Client: A methionine, flanked in sequence by arginines, sits on a strand in the site I want to cover. My target is a copper(I)-binding protein from Acetobacteraceae.

Target sequence: MTPTRRALLALALLAPLPAFAHGATVGDIAVTQPWSRAAGANGTGAGFLTIRNGGSQPDRLLSAASPIARSVELHSHVREGDVMRMRPVEGIPLPPGATVTLQPGGLHVMLIGLKEPLSQGGEVPLTLRFERAGEVQVMLHVGAAGARGPMHH

Starting minibinder: MSVEEILEELFPKVEEAAKTIETHDEINKAINKIFNKFKKESGEKDEDTLQYINEELKYKMYYLMDEKKNQ

Predicted complex (target, then binder):
């Protein structure tokens, strides 16, 4: 009873993963169901997720970043009559108790200047910066091109 | 025709429009013009497909404008 080398290697490999795989929390902010969809290199990727402010204080998503994009912007889509309009937003307010969903056709993250393709089944690191709560890192789970929701929906 | 093939057909039109565009408002106008022509000519009615195509055309324009800034 004593394969200690294997146990040590297994323990090192089983170090706790950050909450990136299932979303993450920071302060009163919970980020869930982070996902993306396939996109080619030298293009723009999209990031989607849900943010809940479970606290009693207002917060705001100020910005995001990813090592695989030259820059990351926060954007919105709205329908204005027969026209779909996309525009940048300076931040996303998170009032106390609010749940805000970033999704196709609405608020979203743009990963501009992708340094590598986003392939179905892969993951994209994304750091979110909140005015009060601070920074949190999540992994966007990459679905198929044209996906409308996280893999199970 | 797959959505990917549709985008490959439309992206050259986005590239041509990008040559004369400098502002965010111009992006929406130019892309919606390309998109509305596609919608009318193709007869596509699936709203999820249409939304995805519209989004990808705008994403392509943002890529092209960013590429110009960083060259």
């Amino acid at each position: 009873m004593t394969p200690t080398r294997r146990a040590l290697l297994a323990l090192a490999l089983l170090a706790p993963l950050p909450a990136f795989a299932h979303g993450a929390t920071v302060g009163d902010i919970a980020v869930t169901q982070p996902w993306s969809r396939a996109a080619g290199a030298n293009g723009t990727g999209a990031g989607f997720l849900t943010i809940r402010n479970g606290g009693s204080q207002p917060d705001r998503l100020l910005s995001a970043a990813s090592p695989i994009a030259r820059s990351v912007e926060l954007h919105s889509h709205v329908r204005e009559g027969d026209v779909m309009r996309m525009r940048p937003v300076e931040g996303i307010p998170l009032p106390p108790g609010a749940t805000v969903t970033l999704q196709p056709g609405g608020l979203h993250v743009m990963l501009i200047g992708l340094k590598e393709p986003l392939s179905q089944g892969g993951e994209v690191p994304l750091t979110l910066r909140f005015e009060r709560a601070g920074e949190v890192q999540v992994m966007l789970h990459v679905g198929a091109a044209g996906a409308r929701g996280p893999m199970h929906h | 025709m797959s959505v990917e093939e549709i985008l490959e057909e439309l992206f050259p039109k986005v590239e041509e429009a990008a040559k004369t565009i400098e502002t965010h408002d111009e992006i929406n106008k130019a892309i919606n013009k390309i998109f509305n022509k596609f919608k009318k000519e193709s007869g596509e009615k699936d709203e999820d497909t249409l939304q995805y195509i519209n989004e990808e055309l705008k994403y392509k324009m943002y890529y092209l404008m960013d590429e110009k800034k960083n060259q």

Consultant: That is the target's Met86, which the binder meets with its second and third helices. All structures and binding effects here are computed, and would need experiments to confirm them.

Client: The first design combines N28D and D66F. The binder's Asn28, in helix 2, touches the target's Arg85 and hydrogen-bonds to its Met86 backbone. Asp66, in helix 3, pairs with the target's Arg70 and touches Ile112. How does binding compare with the start?

Consultant: It is predicted to be far tighter, making this the running best. Asp28 keeps the old contacts and adds a salt bridge to the target's Arg87. Phe66 lies against the target's Arg70, Ser71 and Ile112, while the binder's Glu67 takes over pairing with Arg70. Both added charge pairing and burial may help, but their shares can't be separated.

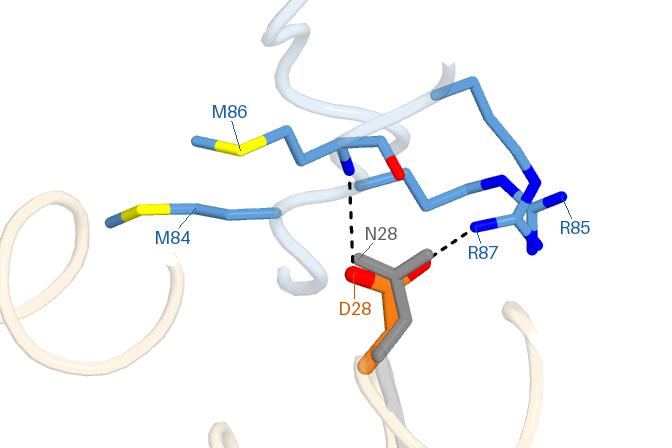
N28D beside the target's Arg85, Met86 and Arg87, with the old side chain gray, the new one orange and target residues blue. These views use one predicted model apiece and draw its polar contacts as dashes; the text follows the consensus of the predictions, so the two can differ.

Client: Glu55, in helix 3, forms a salt bridge with the target's Arg37 and a hydrogen bond with its Gly105 backbone. Is binding better after E55R?

Consultant: No, it's predicted to be far worse, so Glu55 stays. No reliable bound arrangement emerges, probably because a positive side chain now faces the positive Arg37.

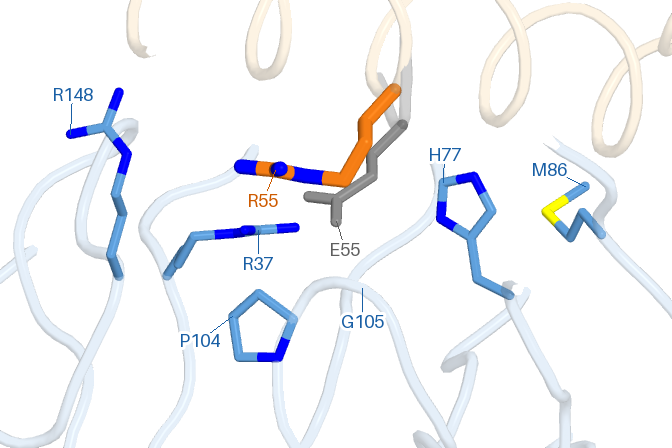
E55R with the target's Arg37, His77, Pro104 and Gly105.

Client: Asp48, in helix 3, rests against the target's Arg148. Will the target be bound less tightly after D48S?

Consultant: Yes, less tightly in the prediction. Serine hardly reaches Arg148, and the binder's Asn54 loses contact with the target's Met84. A negative charge likely suits that arginine better, and Asp48 stays.

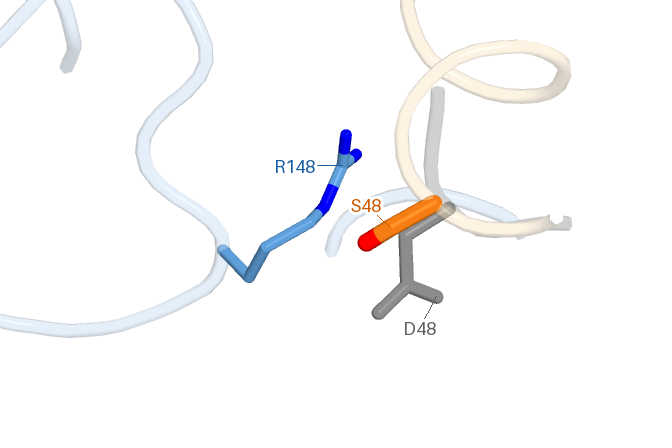
D48S with the target's Arg148.

Client: The binder's Asp28 engages the target's Arg85, Met86 and Arg87, while Asn54, in helix 3, hydrogen-bonds to the target's His77 and touches Met84. Where does D28M with N54V land relative to the running best?

Consultant: Far below it in predicted binding, with no dependable docking, so neither is kept. Both remove polar groups that bond to the target, and either could be responsible.

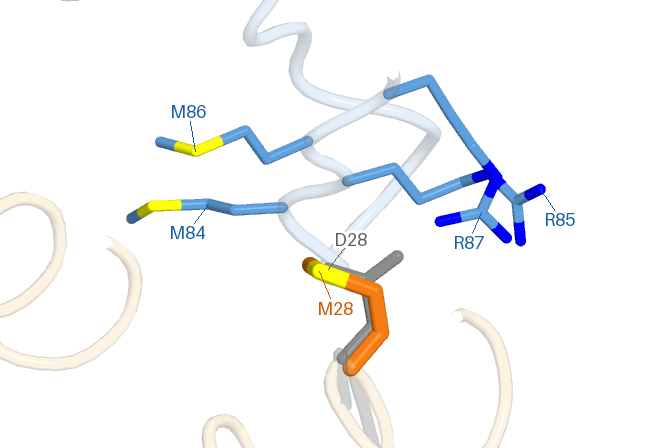
D28M, laid onto the earlier design's pose, with the target's Met84 through Arg87.

Client: Back to the binder's Asp48, against the target's Arg148. Does D48N bind more tightly than the running best?

Consultant: No, far less tightly, as modelled, and it is dropped. Asn48 only grazes Arg148. The binder's Gln51 gains a hydrogen bond to that arginine, but Asn54 again leaves the target's Met84. Asparagine is nearly aspartate's shape, which points to charge, though the contacts don't explain why it fares worse than serine.

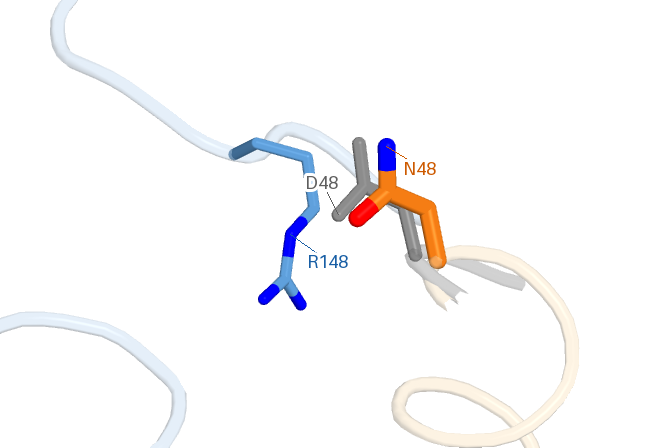
D48N with the target's Arg148.

Client: The binder's Phe66 covers the target's Arg70, Ser71 and Ile112. Is F66L going to bind worse?

Consultant: Yes, much worse by prediction, so Phe66 stays. Leucine reaches only Ile112. New contacts appear elsewhere, but the binder's Asp28 and Tyr59 lose hydrogen bonds to the target's Met86 and Thr44. The broad ring may help seat the whole interface.

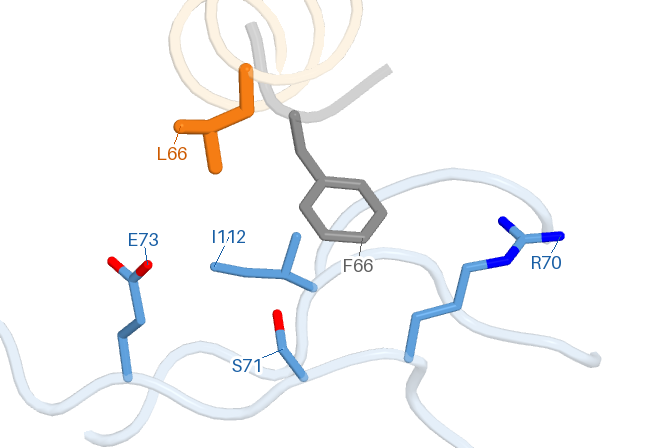
F66L with the target's Arg70, Ser71 and Ile112.

Client: Tyr59, in helix 3, nestles among the target's Thr44, Ala46, Met86, His108 and Met110, its backbone hydrogen-bonding to Thr44. Describe how Y59F binds compared with the running best.

Consultant: It is expected to bind more tightly, and becomes the running best. Phenylalanine keeps the same contacts, so they don't explain the gain. Perhaps this largely nonpolar pocket poorly repays burying a hydroxyl.

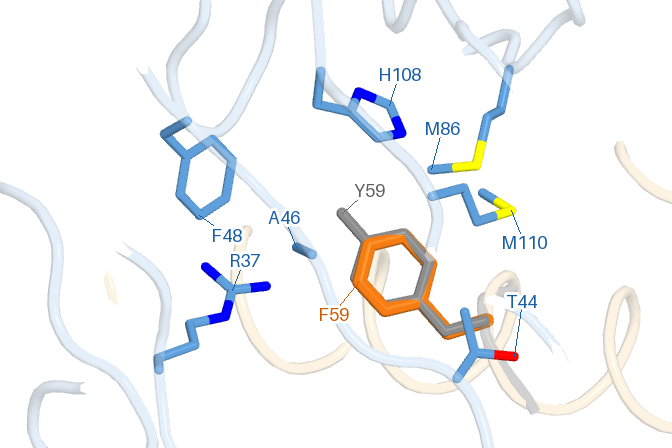
Y59F with the target's Thr44, Ala46, Met86, His108 and Met110.

Client: Glu56, in helix 3, makes a salt bridge with the target's Arg37. Is binding better after E56N, or not?

Consultant: It's computed to be far worse, with no trustworthy placement on the target, so Glu56 stays. The bridging charge is gone, but asparagine also suits helices poorly, which may matter more.

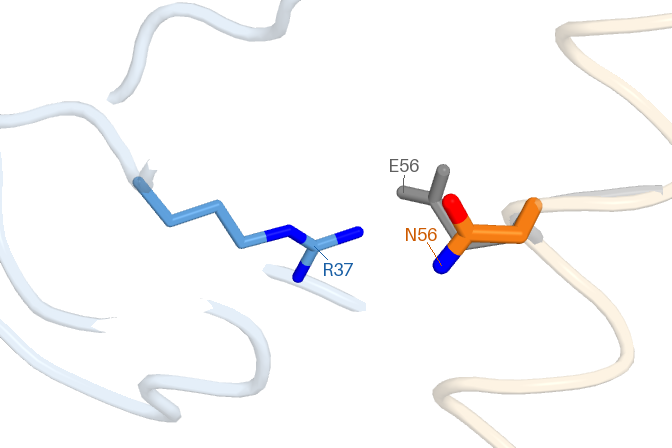
E56N, laid onto the earlier design's pose, with the target's Arg37.

Client: The binder's Asp28 touches the target's Arg85, bonds to the Met86 backbone and pairs with Arg87. Will the target be held less tightly after D28L alone?

Consultant: Yes, far less tightly, the prediction says, and no convincing complex forms. Leucine can supply neither the hydrogen bond nor the charge, which likely explains it. Asp28 stays.

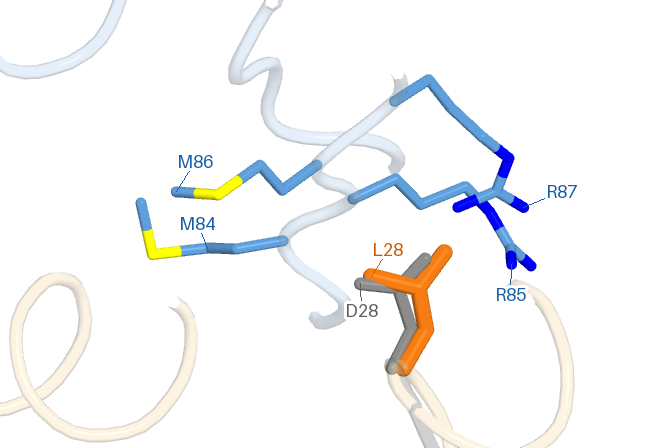
D28L, laid onto the earlier design's pose, with the target's Met84 through Arg87.

Client: Lys58, in helix 3, hydrogen-bonds to the target's His77 and Met84 backbone, and leans on Met86. Where does K58F land?

Consultant: Above the running best in predicted binding, so it is carried forward. Phe58 trades those hydrogen bonds for packing along the target's Met84, Arg85 and Met86, and the binder's Asn32 regains contact with the target's Val83. Aromatic rings suit methionines, and removing a positive charge near arginines may also help.

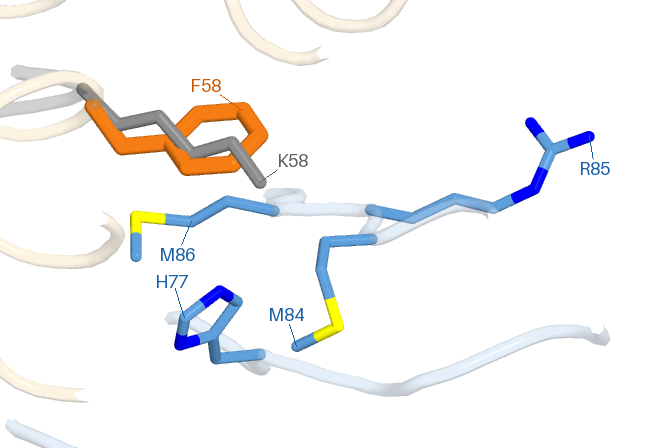
K58F with the target's His77, Met84, Arg85 and Met86.

Client: The binder's Glu55 pairs with the target's Arg37, touches Pro104 and bonds to the Gly105 backbone. Does E55I bind more tightly?

Consultant: No, less tightly, as computed, so Glu55 remains. Isoleucine sits against the target's His77 and Pro104, and the binder's Gln51 also reaches Pro104, but this packing apparently can't make up for the lost polar bonds.

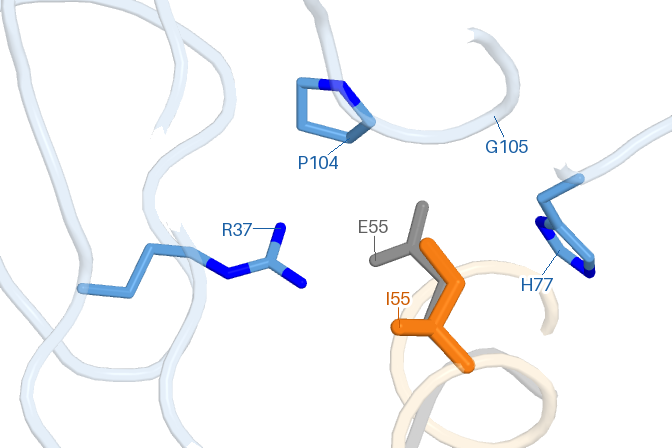
E55I with the target's Arg37, His77, Pro104 and Gly105.

Client: Glu67, in helix 3, has that salt bridge to the target's Arg70. Is E67Q going to bind worse?

Consultant: No, about equally by prediction, and the running best stands. Gln67 makes no lasting target contact, suggesting that the bridge adds little, as is common where water competes for the charges.

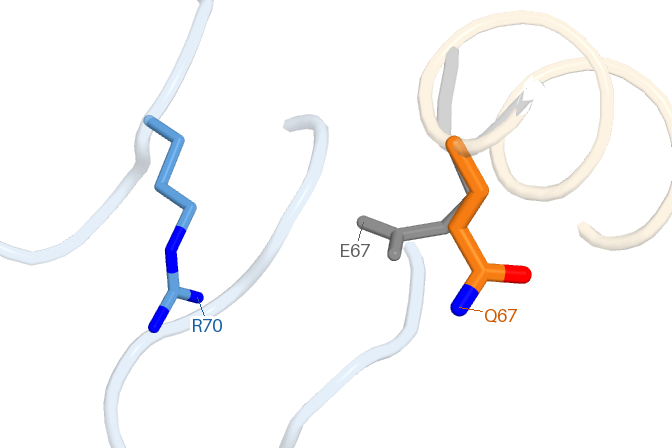
E67Q with the target's Arg70.

Client: Tyr63, in helix 3, lies on the target's loop residues Asn42, Gly43 and Gly113, bonding to the Asn42 backbone. How does Y63N compare?

Consultant: It is modelled to bind about as the running best does, and isn't adopted. Asn63 hydrogen-bonds to the Asn42 and Gly113 backbones and still touches Gly43, plausibly offsetting the lost ring.

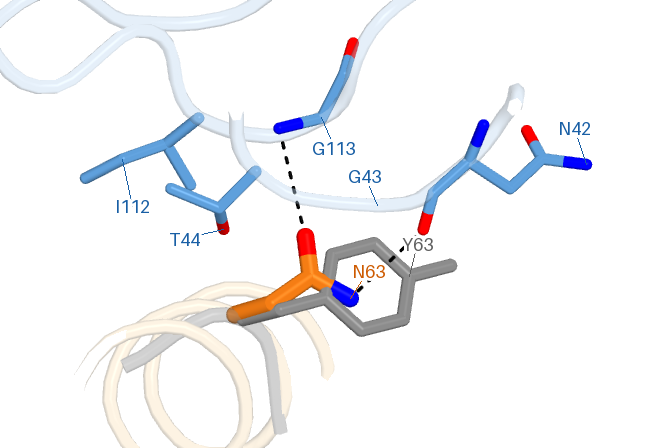
Y63N with the target's Asn42, Gly43 and Gly113.

Client: Asn36, in helix 2, only brushes the target's Asp82. Is binding better after N36M?

Consultant: Not better; predicted binding is essentially unchanged, so Asn36 stays. Methionine's contact is just as marginal, probably because this position lies at the rim.

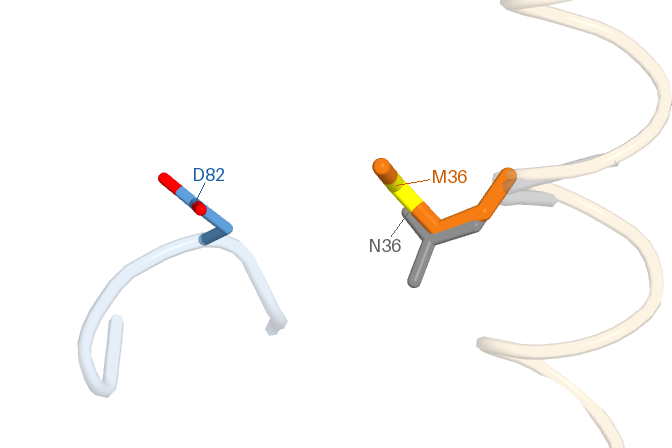
N36M with the target's Asp82.

Client: The binder's Glu56 still pairs with the target's Arg37. Will the target be bound less tightly after E56L?

Consultant: No, about equally tightly in the model, and the running best is unchanged. Leu56 has no persistent target contact, while the binder's Tyr62 picks up the target's Pro88. The bridge looks dispensable, and leucine favors helices more than asparagine does. However, the binder now carries Phe58, which clouds that comparison.

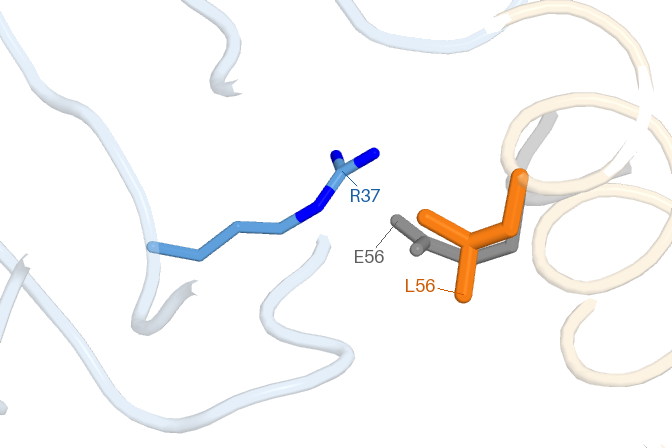
E56L with the target's Arg37.

Client: The binder's Asp28 holds the target's Arg85 to Arg87 stretch, and its Asn54 meets the target's His77 and Met84. Where does D28L with N54D land?

Consultant: Far below the running best in computed binding, so neither is kept. Asp54 retains the His77 bond and pairs with the target's Arg79, but Leu28 merely skims Met84 and Met86, and the binder's Phe58 and Tyr62 lose contacts along that strand. D28L, already damaging alone, is the likelier cause.

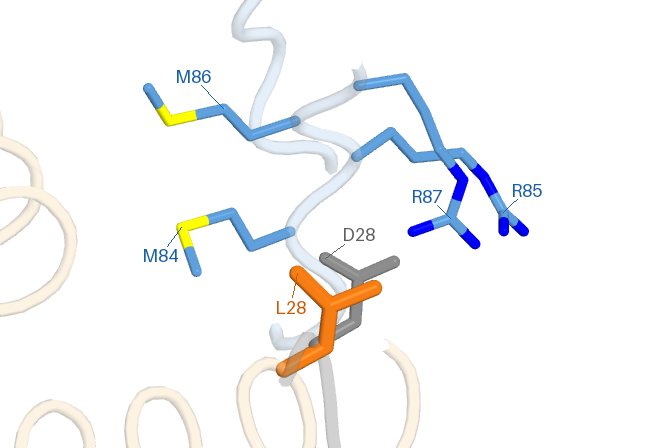
D28L with the target's Met84, Arg85, Met86 and Arg87.

Client: With the binder's Asn36 scarcely reaching the target's Asp82, does N36D bind more tightly?

Consultant: No, about as tightly, by prediction, and it isn't carried forward. Asp36 makes no stable target contact, so the like charges are probably too far apart to matter.

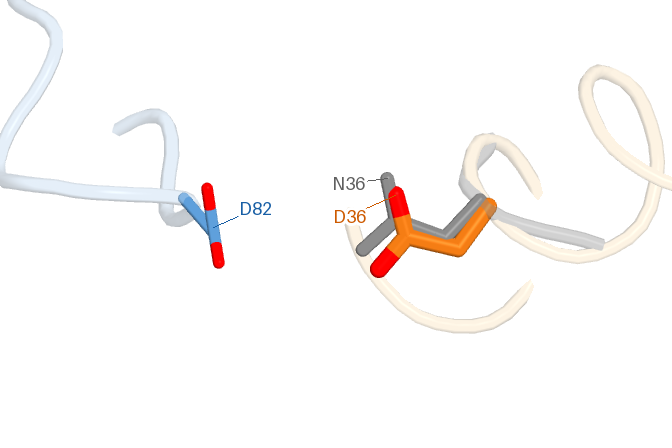
N36D with the target's Asp82.

Client: And E56Q, replacing the binder's Glu56 opposite its salt-bridge partner, the target's Arg37: is that going to bind worse?

Consultant: No, it is expected to bind about equally, and Glu56 stays. Gln56 hardly meets Arg37, and the binder's Glu55 loses its contacts with the target's Pro104 and Gly105 at no evident cost. Glutamine is also comfortable in helices, consistent with that mattering more than charge here.

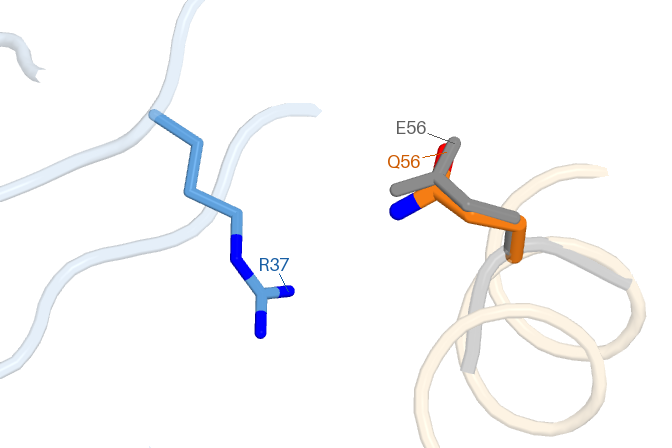
E56Q with the target's Arg37.

Client: Which design is best overall?

Consultant: The one carrying N28D, K58F, Y59F and D66F. It is predicted to bind far better than the start, with a confidently modelled interface.

Its sequence: MSVEEILEELFPKVEEAAKTIETHDEIDKAINKIFNKFKKESGEKDEDTLQYINEELFFKMYYLMFEKKNQ

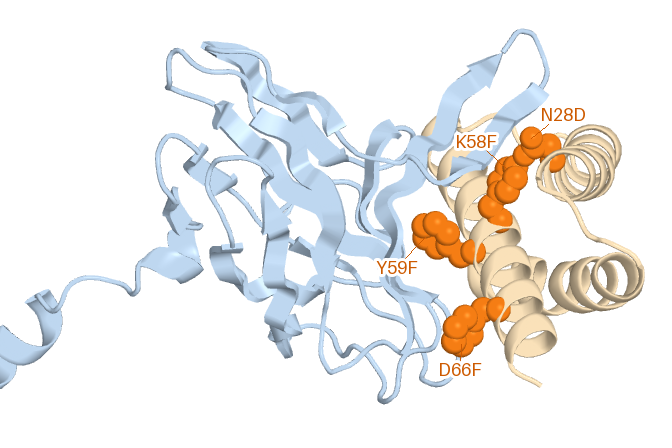
The whole final complex, with the target pale blue, the binder pale orange and side chains that differ from the start as orange spheres.

Client: So what does this target want from a binder?

Consultant: The predictions favor aromatic rings along helix 3, with acidic side chains facing the surrounding arginines. The binder's Phe58 and Phe59 cover the target's Met84, Met86 and Met110, alongside the binder's Tyr62, whose contribution is untested. At binder position 66, phenylalanine is strongly favored over leucine.

They also favor the binder's Asp28, Asp48 and Glu55, facing the target's Arg87, Arg148 and Arg37 respectively. Not every salt bridge matters: binder position 67 tolerates glutamine, and 56 tolerates glutamine or leucine. Positions 36 and 63 also accept the replacements tried.

On the binder, the predictions argue against nonpolar side chains at 28, losing the charge at 48, isoleucine or especially arginine at 55, and asparagine at 56.